# A nanobody at an arginine-bearing loop of a DUF2490 protein

An arginine on a loop was the most distinctive residue of this site, offering a binder a positive charge, hydrogen-bond donors and a long side chain to rest against. It belonged to the target, a DUF2490 domain-containing protein from unclassified Flavobacteriales. No binding measurements were involved here: every structure and outcome was computed.

Target sequence: MKVNRNLLFILILLPFFCNSQVVSDAKLRAGATINKKLGDFEISLSPELRFDENISHLNKFYIEIGGKYKIIKGLSAKLNYRFDRNNDYETQNYDLNHRIDIGVSYKYKIQKFQIGVRTKIQSKTEQSRQSNPTFSRNKFSVRYKLNSSISPYTAYEFYYQFNDRQIINRNRFYLGIKLKVNSNSSIKGYYLYENKFNVINPKHNHIWAINYSIDI

Starting nanobody: QVQLQESGGGLVQAGGSLRLSCAASGTLSKNYDAGWYRQAPGKERELVASIDYNGRTDYADSVKGRFTISRDNAKNTVYLQMNSLKPEDTAVYYCAVLDFTKNRIYGAKYYWGQGTQVTVSS

A model of the two together, with the target as the first chain:
């Protein structure tokens, strides 16, 4: 009862806030993740859609297949392959790209907090430049278990590029909420501020995202 | 440490051509990226062309096929050849250089020119 009134009040206010702060380059990500545990292994399938131009244009869609292995409590390794289609500026066609990444993550719980560190190496084909930019992506996160269903979180991530300039040229700040829907599913919504720097065309991106996750 | 001077702007009729030059005074490393930006009245500055230290180029969709960026490392000069000019190309054009040093992991230095006016009459 109280949750419904508070949710309604928040929903009424959202349009006023969003309308007053809409920018021309607002971006949206919407996706899902399906997980299956097989002992110490977990297999995942993750489709996602990405929109730009004030959510008016589909910029990218992809499917990602992943495998995760629990090394010890809190420590895991993950290997992902992503197949994506990106919008091409010139042809109105979507370019095909492939991405692979491998990484490790560590999570540590203390009371209601979960602290996370993840590092991965990522390489992706770029059709237009005939190159494979390769990054180290290093993410630090804190999640707070407000109650059994609601966990706000924040994270910071930076990118180091190995090829060409060998320089840090991107960072990301995350602010979001994880909502447990039932024992095997959850919804994550977040805001992501992305800063691209040490490049000839530096950019600041404002990204809103929603992801539905289910364990089968 | 580096100053950029643009030249080659002016008034031209639609369909005409101009060549912009950006000359650097001072010492640039051989490891720099360069670009040309433009800003029309009442609009935000936009990147129209870029060239990296390996000579790879990229162009905005609105100028692709009409503009060509090039560089002469011996003269530390960057060029923008603009053909088939349209009234929509009217803007102040700025040269930008991103200069990297071997000892800087976190940063490179951005240098900006003062700008040169390009006016395309119909």
């Amino acid at each position: 009862m109280k949750v419904n009134r508070n949710l309604l009040f928040i929903l009424i206010l959202l349009p006023f806030f969003c309308n007053s702060q809409v920018v021309s380059d607002a971006k949206l990500r919407a996706g899902a993740t399906i997980n299956k545990k097989l002992g110490d292994f977990e297999i995942s399938l993750s489709p996602e859609l990405r929109f730009d131009e004030n959510i008016s244009h589909l910029n990218k869609f992809y499917i990602e297949i992943g495998g995760k292995y629990k090394i010890i409590k809190g420590l895991s390794a993950k290997l992902n392959y992503r197949f994506d289609r990106n919008n091409d500026y010139e042809t109105q066609n979507y370019d095909l790209n492939h991405r692979i990444d491998i990484g490790v993550s560590y999570k540590y719980k203390i009371q209601k907090f979960q602290i996370g560190v993840r590092t991965k190496i990522q390489s992706k084909t770029e059709q237009s430049r005939q190159s494979n930019p390769t990054f180290s992506r290093n993410k630090f996160s804190v999640r707070y278990k407000l109650n059994s269903s609601i966990s706000p979180y924040t994270a910071y991530e930076f990118y180091y590029q190995f090829n060409d300039r060998q320089i840090i040229n991107r960072n990301r700040f995350y602010l979001g909420i994880k909502l447990k829907v039932n024992s095997n599913s959850s919804i994550k919504g977040y805001y992501l501020y992305e800063n691209k720097f040490n490049v000839i065309n530096p950019k600041h991106n404002h990204i809103w995202a929603i992801n539905y996750s289910i364990d089968i | 440490q580096v100053q950029l001077q643009e030249s080659g702007g002016g008034l031209v009729q639609a369909g005409g051509s101009l060549r912009l030059s950006c000359a650097a005074s001072g010492t640039l490393s051989k490891n720099y990226d360069a670009g040309w930006y433009r800003q029309a009245p009442g609009k935000e500055r936009e990147l129209v062309a870029s060239i990296d230290y390996n000579g790879r180029t990229d162009y905005a969709d609105s100028v692709k096929g009409r503009f060509t960026i090039s560089r002469d490392n011996a003269k530390n000069t960057v060029y923008l050849q603009m053909n088939s000019l349209k009234p929509e190309d009217t803007a102040v054009y700025y040269c930008a250089v991103l200069d990297f040093t071997k000892n800087r992991i976190y940063g490179a230095k951005y240098y900006w020119g003062q700008g040169t006016q390009v006016t395309v009459s119909s």

Numbering is sequential along each chain, without an antibody scheme. All changes were in the binder, and residues numbered above 122 are the target's.

## The CDRs facing target Arg165 and Ile200

The first candidate combined p.Asp33Asn, p.Asp52Glu, p.Leu98Lys and p.Tyr110Ile. Asp33 and Asp52 had formed salt bridges with target Arg165 and Arg129, respectively. Leu98 had lain against Asn198, Val199 and Ile200, while Tyr110 had bonded to the Val199 backbone and touched Pro202. As a result of these changes, predicted affinity decreased sharply. No reliable pose emerged, but losing a salt bridge and putting a charge beside nonpolar residues were plausible costs.

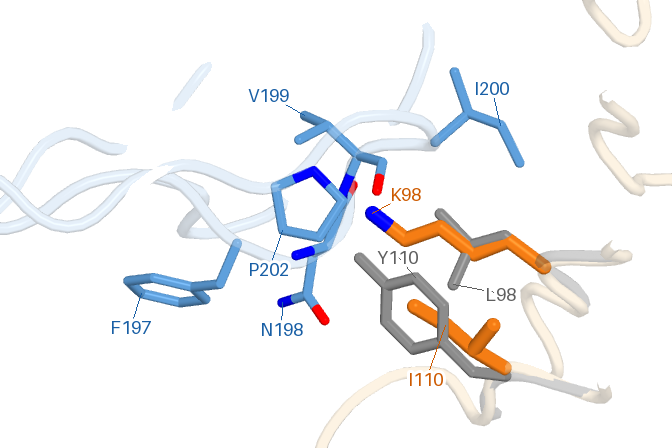
Changes p.Leu98Lys and p.Tyr110Ile overlaid on the earlier pose near target Phe197 to Ile200 and Pro202, with old side chains gray, new ones orange and target residues blue. Throughout, dashed lines are the polar contacts of just the one model drawn; the description keeps to bonds found in a majority of the models.

Next came p.Ser50Met, p.Tyr53Pro, p.Phe100Ile and p.Ala108Leu. Ser50 had touched target Ile200, Tyr53 had met Arg165, and Phe100 had spanned Arg165, Ile167 and Asn198. The Ala108 backbone had bonded to Asn198. When assessed, this binder was predicted to underperform the current lead badly. Its placement was uncertain, though removing both rings beside Arg165 may have mattered.

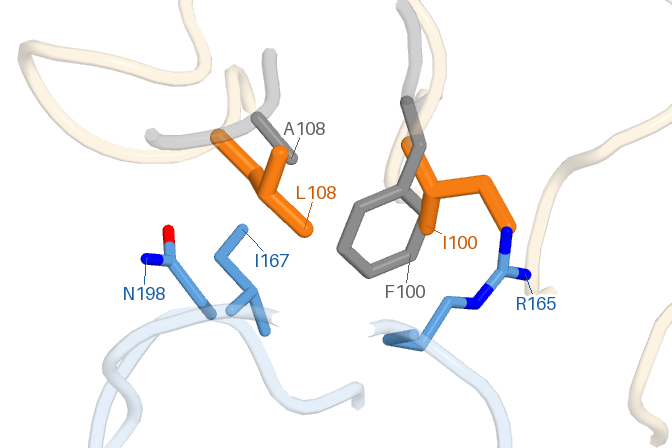
Changes p.Phe100Ile and p.Ala108Leu overlaid on the earlier pose near target Arg165, Ile167 and Asn198.

Another candidate carried p.Ser50Arg, p.Arg56Lys and p.Leu98Tyr. Ser50 and Leu98 had both contacted target Ile200, and Arg56 had paired with Asp164 close to the like-charged Arg129. Upon these changes, the complex was expected to form far less readily. The pose was unresolved, and crowding around Ile200 was one possible cause.

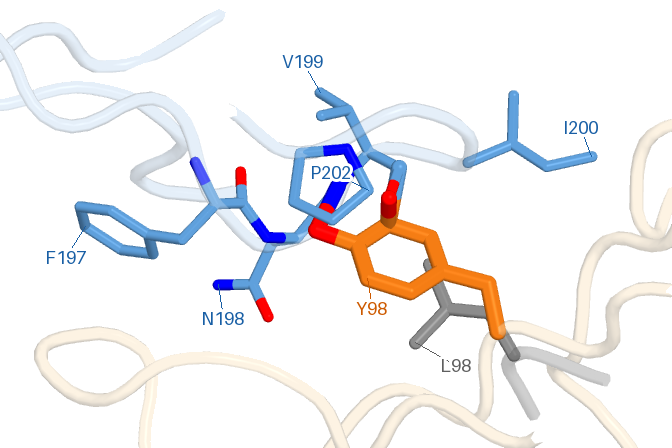
Change p.Leu98Tyr beside target Phe197 to Ile200 and Pro202.

The changes p.Asn31Asp, p.Asn54Tyr, p.Phe100Val and p.Tyr106Asp followed. The Asn31 backbone had bonded to target Arg165, which Phe100 also touched, while Asn54 had grazed Asp164 and Tyr106 had grazed Asn198. Carrying these changes, the binder was predicted to bind far worse than the current lead. It had no dependable pose, perhaps because valine covered less surface or Asp31 repelled target Asp164.

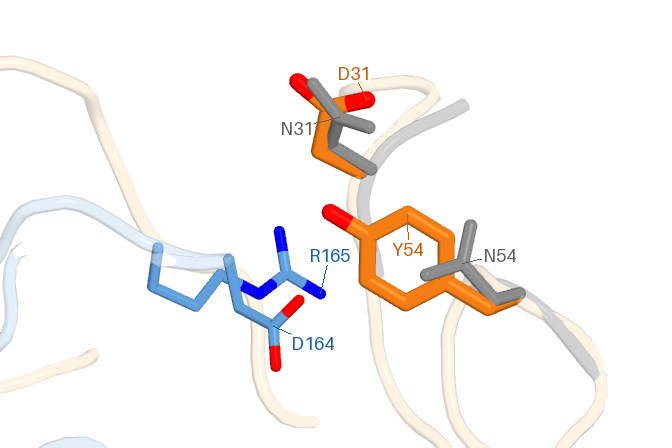
Changes p.Asn54Tyr and p.Asn31Asp overlaid on the earlier pose near target Asp164 and Arg165.

## CDR3 along the target's Asn198 loop

The set p.Leu98Met, p.Ala108Ser and p.Tyr110Ser altered residues that had packed against this loop (Leu98) or hydrogen-bonded to it (Ala108 and Tyr110). For this variant, computed affinity fell far below the current lead's. No convincing complex was found, leaving the cause open.

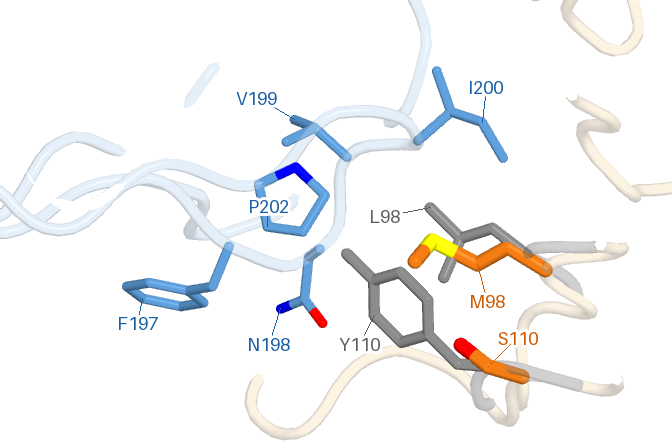
Changes p.Leu98Met and p.Tyr110Ser beside target Phe197 to Ile200 and Pro202.

Then p.Leu98Tyr was combined with p.Ile105Met and p.Tyr106Leu. Leu98 had rested on the loop, Ile105 had brushed target Ile167 and Ile168, and Tyr106 had brushed Asn198. As a result, predicted affinity dropped steeply. The binder could not be placed reliably, and excess bulk at position 98 was again a suspect.

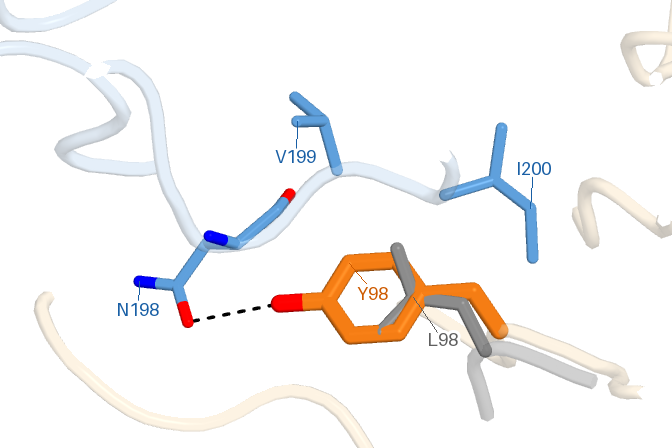
Change p.Leu98Tyr beside target Asn198, Val199 and Ile200.

The next candidate brought p.Leu98Val, p.Phe100Tyr and p.Tyr106Phe. All the old residues had touched target Asn198, Tyr106 only lightly, and Phe100 had also covered Arg165 and Ile167. On assessment, the binder was predicted to outperform the current lead, and it took that role.

Val98 retained contact with Ile200. Tyr100 still lay against Arg165 and Ile167, and added hydrogen bonds to Arg165 and the Asn198 backbone. Phe106 met Ile168 and bonded through its backbone to Asn198. The unchanged Ile105 gained packing on Tyr160 and a backbone-to-backbone bond with Ile168, although Tyr53 lost contact with Arg165. These conservative changes probably let CDR3 settle more closely, but none could be credited alone.

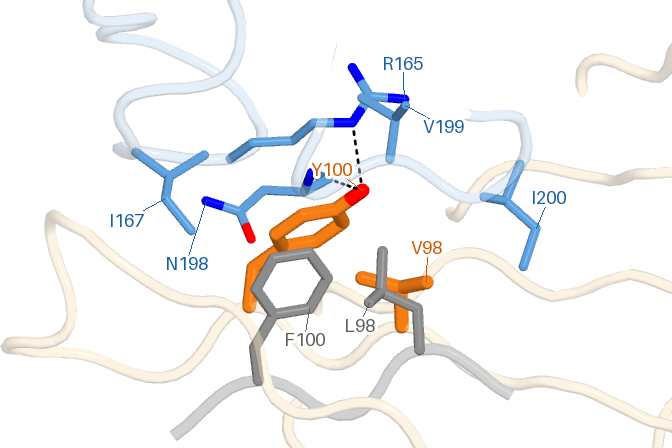
Changes p.Phe100Tyr and p.Leu98Val among target Arg165, Ile167 and Asn198 to Ile200.

## Around target Arg129 and Asp164

With p.Asn54Thr, p.Arg56Tyr and p.Gly107Arg, the main contact at stake belonged to Arg56, which had bridged to target Asp164 while lying against Arg129. Asn54 had skimmed Asp164, and Gly107 had skimmed Ile167 and Asn198. Upon these changes, the modelled complex formed more readily, and all were carried forward.

Tyr56 rested on Arg129, suggesting that relief of charge repulsion outweighed the lost salt bridge. Thr54 had no lasting contact, and Arg107 stayed peripheral. Tyr53 regained Arg165 and bonded to the Asn163 backbone, while Tyr100 lost its bond to Arg165.

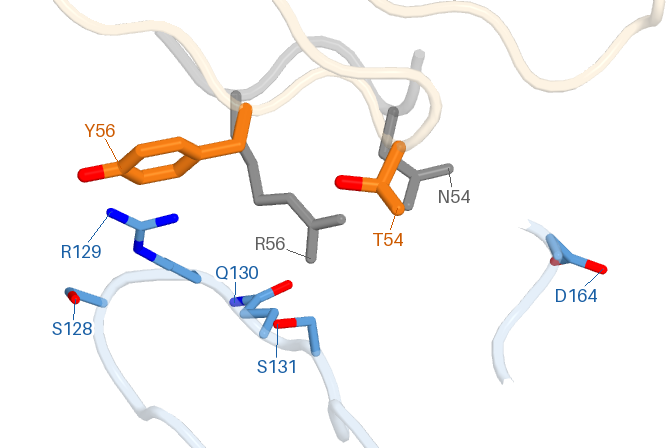
Changes p.Arg56Tyr and p.Asn54Thr near target Ser128 to Ser131 and Asp164.

The following candidate combined p.Asn31Glu, p.Tyr56Gln, p.Val98Tyr and p.Ala108Tyr. The old residues had contacted target Asp164, Arg129, Ile200 and Asn198, respectively. Carrying this set, the binder was expected to bind much worse than the current lead. No trustworthy pose remained, possibly because the new rings could not fit along the Asn198 loop.

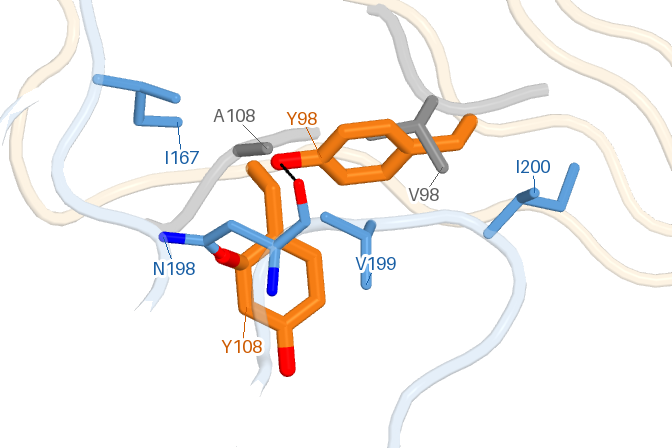
Changes p.Val98Tyr and p.Ala108Tyr near target Ile167 and Asn198 to Ile200.

Next were p.Asn31Arg, p.Tyr53Leu, p.Arg104Asn and p.Tyr110His. Asn31, Tyr53 and Tyr110 had bonded to the target backbone at Asp164, Asn163 and Val199, respectively, while Arg104 had grazed Gln166 and Ile167. For this variant, predicted affinity rose, making it the current lead.

Arg31 bonded to the backbones of Asp164 and Arg165, Leu53 packed against both residues, and Tyr100 recovered its bond to Arg165. Asn104 and His110 made only glancing contacts. A firmer hold around Arg165 may have more than repaid the lost Val199 bond.

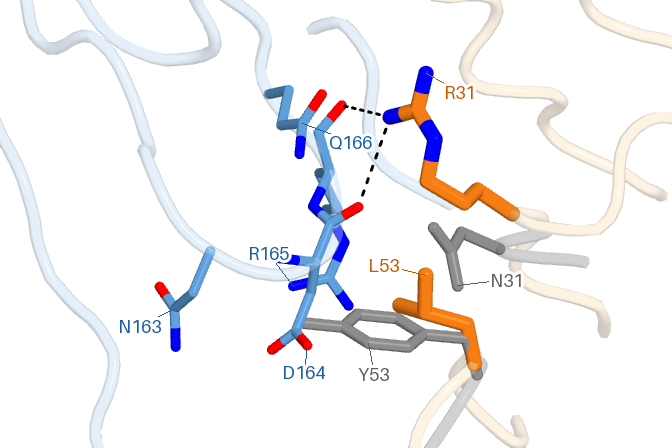
Changes p.Tyr53Leu and p.Asn31Arg beside target Asn163 to Gln166.

## The rim and centre of the binding face

The changes p.Asp58Asn, p.Thr101Pro and p.Lys102Pro replaced residues with no persistent target contact. Predicted affinity roughly held, and the current lead stayed. The new residues also remained off the target. Arg31 lost its bonds to the target backbone and Thr54 gained contact with Asp164, with little net effect.

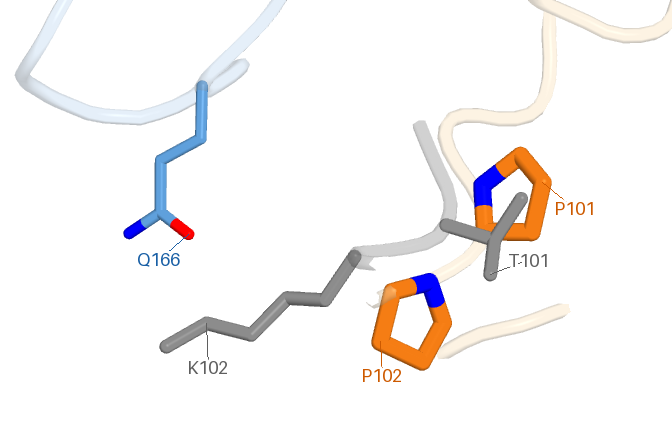
Changes p.Lys102Pro and p.Thr101Pro shown with target Gln166.

Another candidate joined p.Ala34Asp, p.Ser50Ala and p.Leu53Phe. Ala34 had grazed target Ile200, Ser50 had packed against it, and Leu53 had covered Asp164 and Arg165. When assessed, the binder was predicted to underperform the current lead. Ala50 still met Ile200, but Phe53 reached only Asp164. Losing contact with Arg165, or placing a charge near Ile200, could have explained the decline.

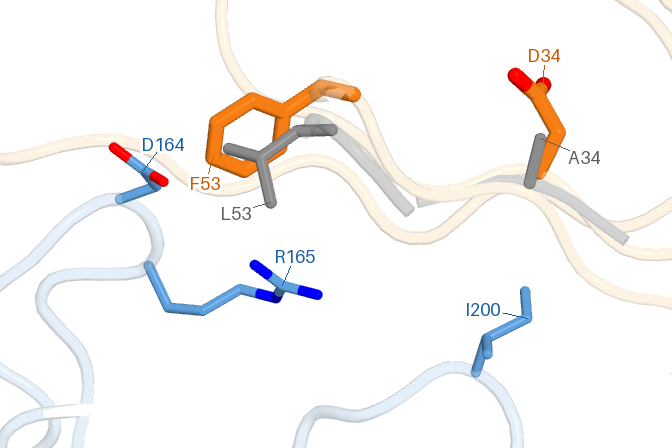
Changes p.Leu53Phe and p.Ala34Asp near target Asp164, Arg165 and Ile200.

Then came p.Arg31Leu, p.Ala34Tyr, p.Ala96His and p.Arg107Leu. Arg31 had bonded to the target backbone, both alanines had brushed Ile200, and Arg107 had brushed Ile167 and Asn198. Upon these changes, the complex was predicted to form less readily. Leu31 lay against Asp164 to Gln166 and His96 against Ile200, but Leu53 lost its packing and binder Asp52 came close to target Asp164. That loss and repulsion may have outweighed the added contacts.

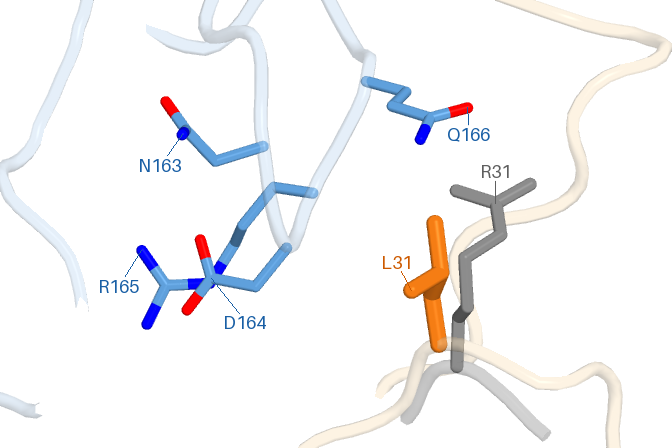
Change p.Arg31Leu beside target Asn163 to Gln166.

The set p.Asp33His, p.Val98Phe, p.Tyr100Trp and p.Arg107Glu followed. Asp33 had paired with target Arg165, Val98 had met Ile200, Tyr100 had bonded to Arg165 and Asn198, and Arg107 had skimmed Ile167 and Asn198. Carrying these changes, the binder was computed to bind far worse than the current lead. His33 touched Arg165 and Ile200 without a salt bridge, Phe98 shifted to Val199, Trp100 kept only packing on Arg165, and Glu107 stayed peripheral. Losing the polar network around Arg165 was a likely cause.

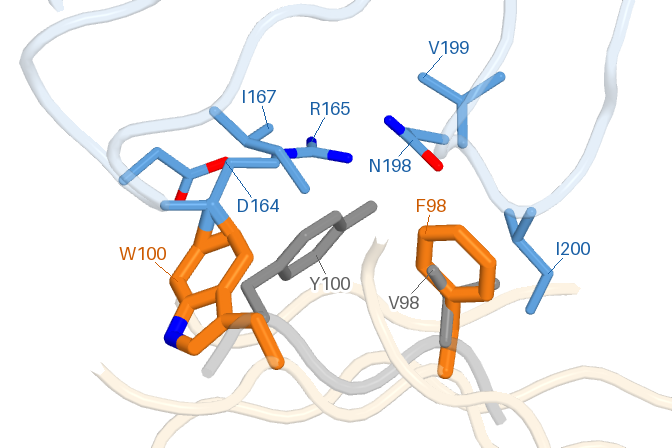
Changes p.Tyr100Trp and p.Val98Phe among target Asp164, Arg165, Ile167 and Asn198 to Ile200.

The changes p.Thr101Pro and p.Lys102Pro returned with p.Lys109Asn, all at positions lacking stable target contact. For this variant, expected affinity stayed about level, and the current lead was kept. The new residues did not engage the target. Arg31 again lost its bonds to the target backbone, suggesting that these were dispensable.

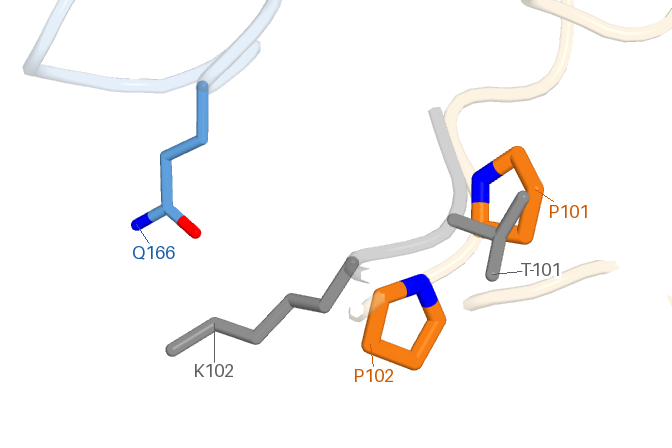
Changes p.Lys102Pro and p.Thr101Pro shown with target Gln166.

## The whole interface

The best design carried p.Asn31Arg, p.Tyr53Leu, p.Asn54Thr, p.Arg56Tyr, p.Leu98Val, p.Phe100Tyr, p.Arg104Asn, p.Tyr106Phe, p.Gly107Arg and p.Tyr110His. It was predicted to bind far better than the starting nanobody, with a confidently modelled interface.

Final sequence: QVQLQESGGGLVQAGGSLRLSCAASGTLSKRYDAGWYRQAPGKERELVASIDLTGYTDYADSVKGRFTISRDNAKNTVYLQMNSLKPEDTAVYYCAVVDYTKNNIFRAKHYWGQGTQVTVSS

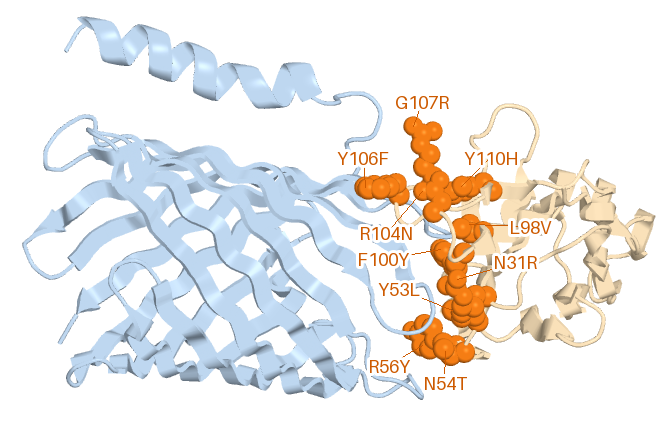
The final complex, with the target pale blue, the binder pale orange and side chains that differ from the start as orange spheres.

Because changes always came in groups, preferences at single positions remained inferences. The predictions favored surrounding target Arg165 with acidic Asp33 and Asp52, nonpolar Leu53 and the hydrogen-bonding ring of Tyr100, and facing target Arg129 with a neutral aromatic at position 56. At target Ile200, they favored compact Val98 and Ser50, with framework Tyr37 bonding to its backbone and Leu47 resting on neighbouring Asn201. Hydrophobic Ile105 and Phe106, with small Ala108, held CDR3 against target Ile168 and Asn198 through packing and backbone bonds.

Prolines were tolerated at positions 101 and 102. The predictions disfavored candidates that put long or aromatic side chains at 98, enlarged Ala34 or Ala108, removed the charge of Asp33, or placed an aliphatic residue or tryptophan at 100.